# Mutating a nanobody against a MarR family protein

A histidine on a β-strand, able both to pack against rings and to form hydrogen bonds, marked this site on a MarR family protein from Lactobacillales. Around it lay a charged loop, neighbouring strand residues and the start of a helix.

Target sequence: MSNLTQEWLNRTREQKKNLELLETRLIEESNITLNEYYVLYFLNISEEKEMRLNDLQLEIGLSQSAMSRMISRMENKNCSLIERHCCMTDRRGIYIGITKSGFLKLKSSQKIVDSIVRKFLN

Starting nanobody: QVQLQESGGGLVQPGSSLRLSCAASGFTFSHRYMHWVRQAPGKGPEWVSIINSKGDETNYATSVKGRFSISRDNPSKTLYLQMNSLRPEDSAVYYCARAQFFSSKLSEDLDDLDYRGQGTQVTVSS

All structures and binding outcomes here were computed by a predictive model, not measured. Numbering is sequential along each chain and follows no antibody scheme.

The starting binder used CDR1 to reach target Glu48, Glu50, His85 and Tyr95, while CDR3 lay along target Gly97 to Lys100. Each candidate was made from the current lead, initially this design, and compared with it.

## F101V

Binder Phe101, in CDR3, rested against target Thr99, Lys100 and Phe103, and was changed to valine. The predicted grip was thereby greatly loosened. No reliable binding mode emerged, suggesting that valine was too short to cover the surface the ring had spanned.

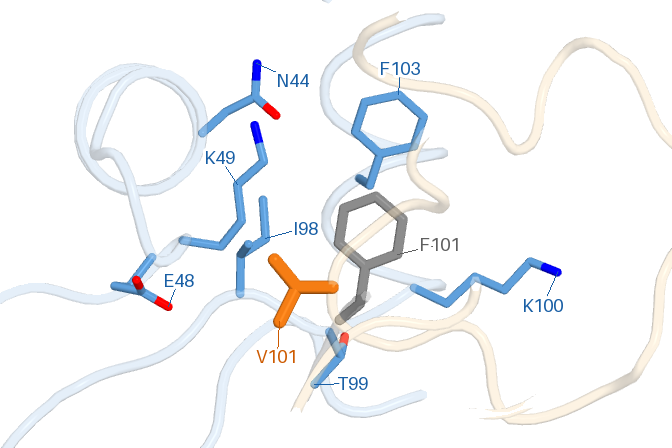
F101V near target Thr99, Lys100 and Phe103, with the old side chain gray, the new one orange and target residues blue. Here and below, any dashes link polar atoms that lie close in one sampled model; a bond that most other predictions lack is treated as absent in the text.

## K105M

Binder Lys105 only grazed target Cys79. With methionine there, the candidate was predicted to rank far below the current lead. It could not be placed with confidence, a result that so faint a contact did not explain.

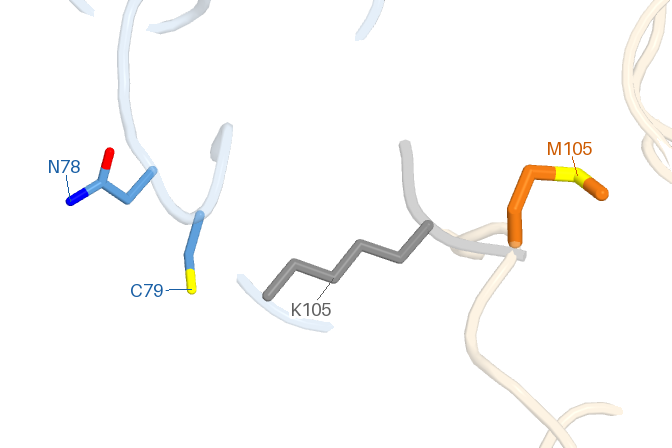
K105M, overlaid on the earlier pose, near target Asn78 and Cys79.

## S103D

Binder Ser103, in marginal contact with target Glu83 and Thr99, became aspartate. The modelled grip tightened, and this candidate became the current lead. Asp103 hydrogen-bonded to the backbone of target Lys100. That residue lay at the start of a helix, where exposed amide groups probably suited a carboxylate.

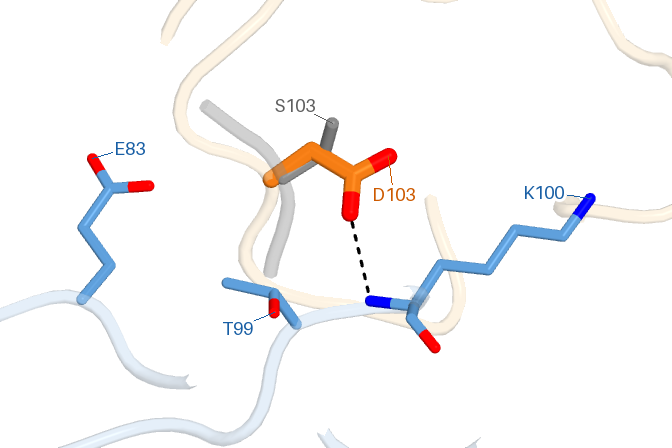
S103D beside target Glu83, Thr99 and Lys100.

## H31Q+D103E

Glutamine replaced binder His31, which had hydrogen-bonded to target Glu50 and packed against it, His85 and Tyr95. Glutamate replaced binder Asp103, the partner of the target Lys100 backbone. Predicted engagement waned. Gln31 kept only the His85 contact, and Glu103 merely brushed target Glu83 and Lys100. Either loss could have been responsible.

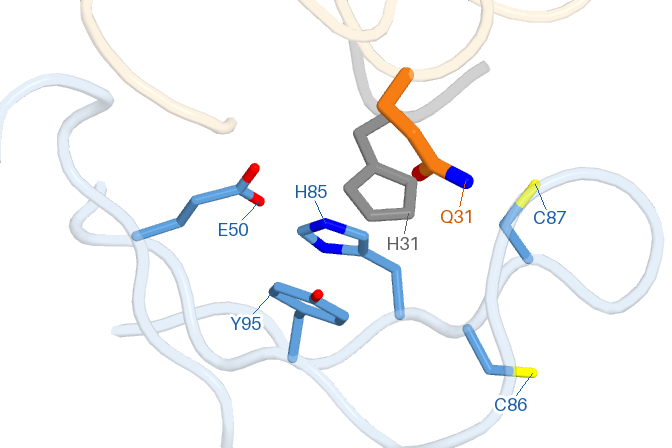
H31Q among target Glu50, His85 and Tyr95.

## S53I

Binder Ser53, in CDR2, scarcely reached target His85. Introducing isoleucine kept the predicted affinity about level, and the mutation was not retained. Ile53 was equally peripheral. Binder Phe101 lost a contact with target Lys49, and the backbone of binder Ser104 lost its hydrogen bond to target Glu83, apparently at little cost.

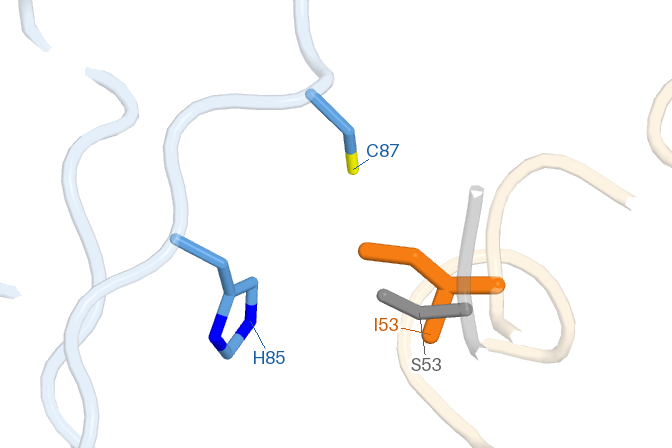
S53I near target His85 and Cys87.

## F102S

Binder Phe102 nestled among target Lys49, Glu50, His85, Gly97 and Ile98, pairing backbones with Ile98. In the serine variant, the computed bond with the target was weaker than in the current lead. Ser102 kept the pairing and the Gly97 contact and hydrogen-bonded to His85, but probably left too much of the ring's space empty.

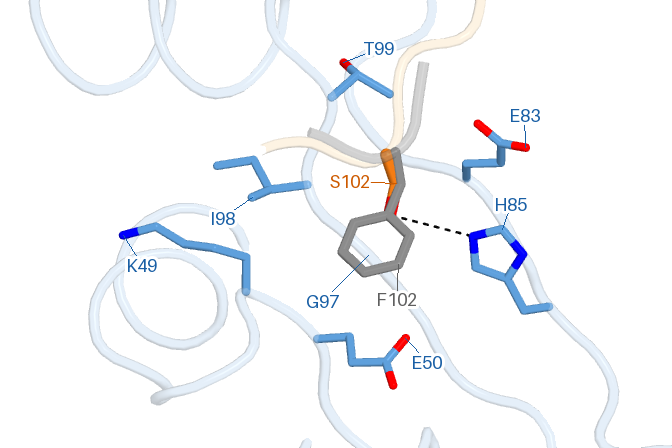
F102S among target Lys49, Glu50, His85, Gly97 and Ile98.

## D103Y

Binder Asp103, bonded to the target Lys100 backbone, was changed to tyrosine. This sharply loosened the predicted grip. Tyr103 only skimmed target Glu83, Thr99 and Lys100. Serine, glutamate and tyrosine had all missed the backbone bond, suggesting that both aspartate's charge and its short reach mattered.

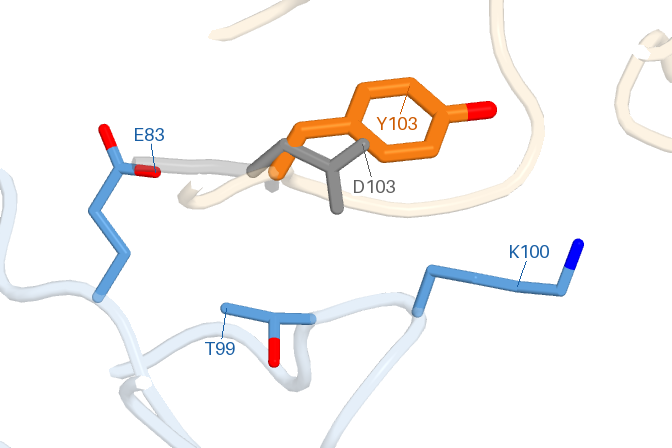
D103Y beside target Glu83, Thr99 and Lys100.

## F101T+F102R

Threonine replaced binder Phe101, which lay against target Lys49, Thr99, Lys100 and Phe103, and arginine replaced binder Phe102 in the niche by target His85. The candidate was predicted to rank far below the current lead, and no dependable complex emerged. Lost aromatic packing was a likely cause, though the two effects could not be separated.

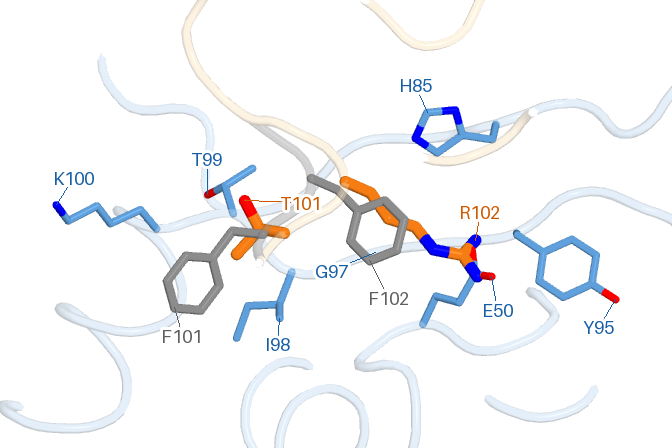
F101T+F102R, overlaid on the earlier pose, near target Glu50, His85, Thr99 and Lys100.

## S53G+F102W

Binder Ser53, at the edge of target His85, became glycine, and binder Phe102, between target Glu50, His85 and Gly97, became tryptophan. The modelled grip loosened greatly, leaving the binder's placement uncertain. Tryptophan may have overfilled the niche, although glycine could also have made CDR2 too flexible.

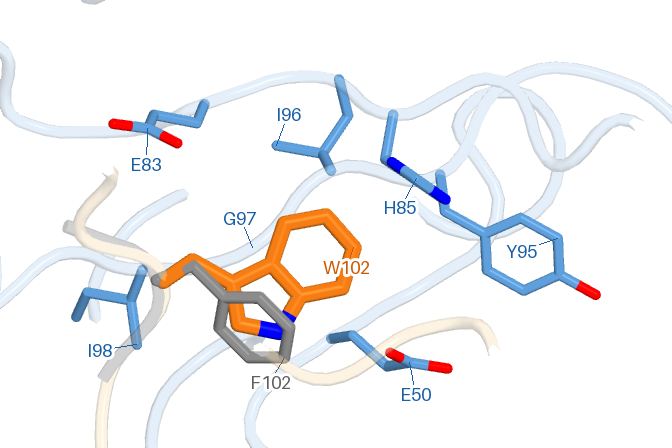
F102W among target Glu50, His85, Tyr95 and Gly97.

## R32V

Binder Arg32 held target Glu48 through a salt bridge and a hydrogen bond to its backbone. With valine substituted, predicted engagement waned steeply, and no convincing arrangement was found. Valine's side chain could supply neither interaction, so CDR1 had probably lost an anchor.

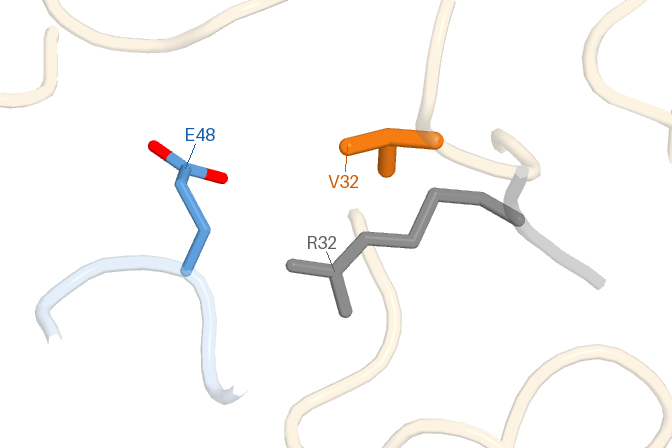
R32V opposite target Glu48.

## R32L+D112F

Binder Arg32 and Asp112 formed salt bridges with target Glu48 and Lys100, respectively. Introducing leucine at 32 and phenylalanine at 112 lowered the predicted affinity drastically and left no trustworthy pose. Both charges were gone, but R32V suggested that losing the arginine might suffice, so the contribution of Asp112 remained unclear.

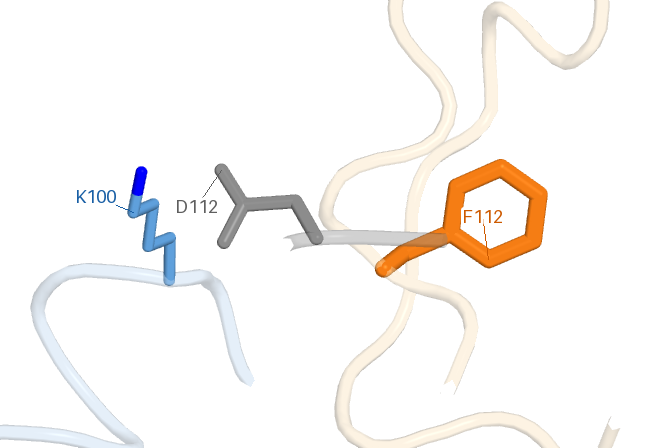
D112F opposite target Lys100.

## S104K

Binder Ser104 used its backbone to hydrogen-bond to target Glu83. In the lysine variant, predicted binding was stronger, making it the current lead, with Asp103 retained. Lys104 lay against Glu83 and hydrogen-bonded to the backbone of target Arg84. Its length probably brought that backbone within reach, and its charge may have suited the nearby glutamate.

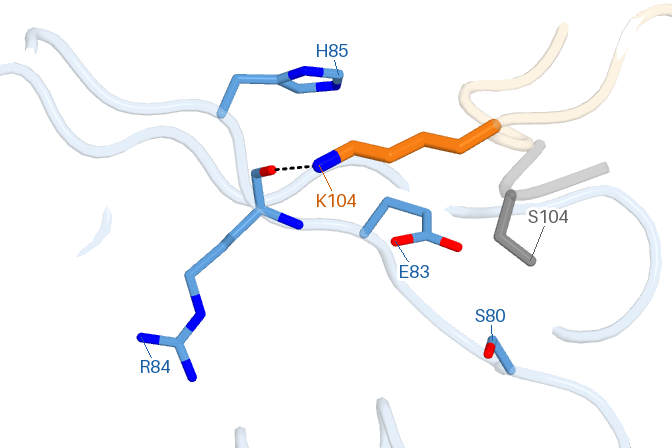
S104K beside target Glu83 and Arg84.

## F102H

Binder Phe102, now packed against target Lys49, Glu50, His85 and Gly97, was changed to histidine. The predicted grip stayed much as it was, and the current lead stood. His102 preserved most of the packing and the pairing with target Ile98, adding hydrogen bonds to target His85 and the backbones of Glu48 and Lys49. These may only have repaid the cost of stripping water from a polar ring.

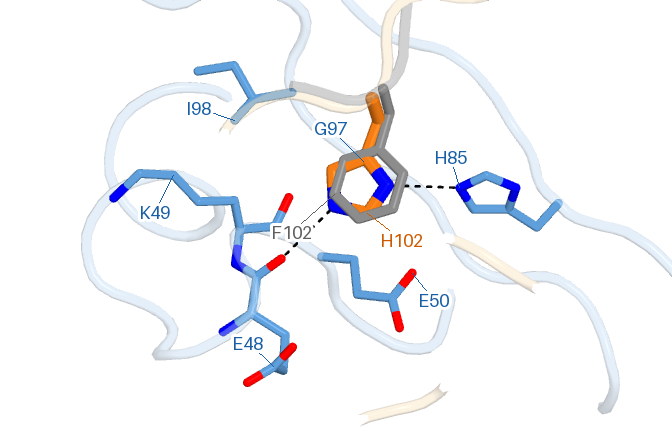
F102H among target Glu48, Lys49, His85 and Ile98.

## T28Y

Binder Thr28, in CDR1, lightly touched target Glu50. With tyrosine there, the candidate was predicted to rank alongside the current lead and was set aside. Tyr28 packed against target Tyr95 and hydrogen-bonded to it, so the contacts did not explain the lack of gain.

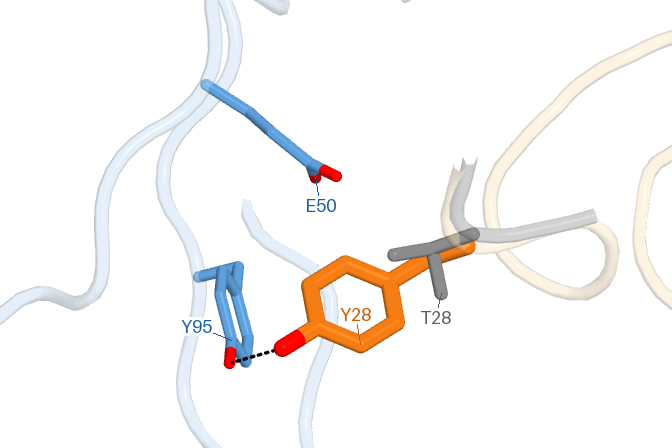
T28Y near target Glu50 and Tyr95.

## F102Y

Binder Phe102, still seated between target Lys49, Glu50, His85 and Gly97, became tyrosine. The modelled grip neither tightened nor loosened appreciably, and the current lead was kept. Tyr102 maintained the packing and hydrogen-bonded to the target Glu48 backbone. The niche seemed to accept these single aromatic rings about equally.

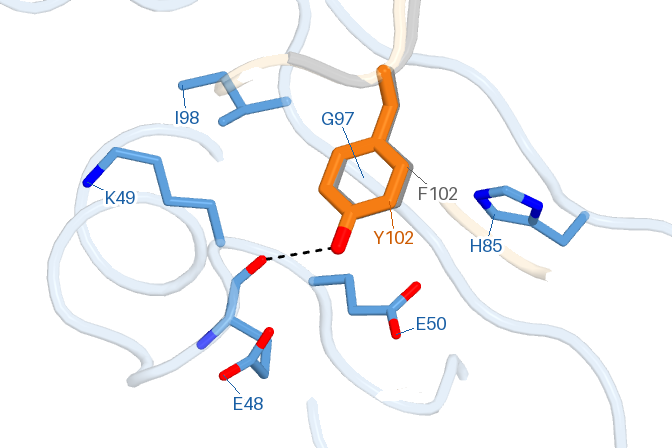
F102Y among target Glu48, Glu50, His85 and Gly97.

## T28I+F102H

Isoleucine replaced binder Thr28, which had grazed target Glu50, and histidine replaced binder Phe102, which had lain against target His85 and its neighbours. Predicted engagement intensified, and both mutations entered the current lead. Ile28 packed against target Tyr95, while His102 repeated its earlier hydrogen bonds. Since F102H alone had been neutral, the gain probably required Ile28, alone or together with His102. Tyrosine at 28 had also reached Tyr95 without benefit, so contact by itself seemed insufficient.

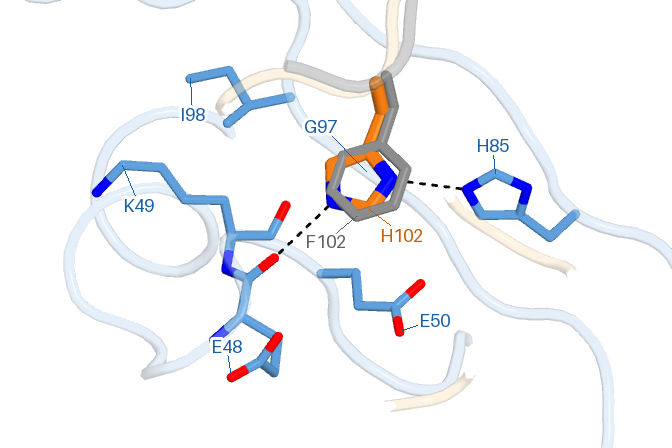
F102H with target Glu48, Lys49, Glu50 and His85.

## D111E

Binder Asp111, in CDR3, had no lasting contact with the target. Introducing glutamate left the predicted affinity about the same, and the mutation was not carried forward. Glu111 also found no steady partner, consistent with a conservative change outside the interface.

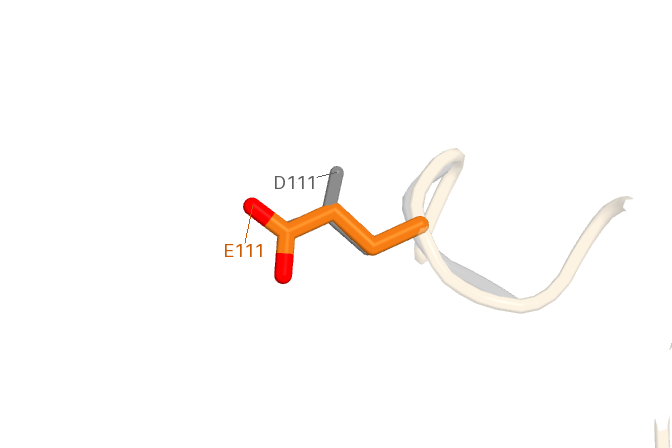
D111E, with no target residue close enough to draw.

## The final design

The best design carried T28I+F102H+S103D+S104K. It was predicted to bind far better than the starting nanobody, with a confidently modelled interface.

Final sequence: QVQLQESGGGLVQPGSSLRLSCAASGFIFSHRYMHWVRQAPGKGPEWVSIINSKGDETNYATSVKGRFSISRDNPSKTLYLQMNSLRPEDSAVYYCARAQFHDKKLSEDLDDLDYRGQGTQVTVSS

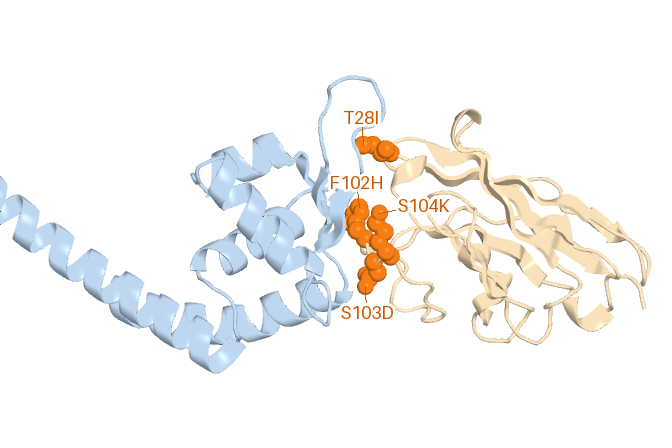
The final complex, with the target pale blue, the binder pale orange and the mutated side chains as orange spheres.

## What this target wanted from a binder

The predictions favored two adjacent rings in the binder's CDR3: phenylalanine at 101 against target Thr99, Lys100 and Phe103, and histidine, phenylalanine or tyrosine at 102, beside target His85 and paired with the Ile98 backbone. They also favored side chains that bonded to the target's backbone, with binder Asp103 reaching Lys100 and binder Lys104 reaching Arg84.

In CDR1, they favored Arg32 opposite target Glu48 and, at least alongside His102, Ile28 against target Tyr95. The best design also kept binder His31 on target Glu50, along with salt bridges from binder Arg98 to target Glu48 and from binder Asp109 and Asp112 to target Lys100, though none of these was tested alone.

The predictions argued against small side chains at binder positions 101 and 102, an aliphatic residue at 32, tyrosine at 103 and, for unclear reasons, methionine at 105. Tryptophan at 102 and glutamate at 103 were also suspect, though each appeared only with a second mutation.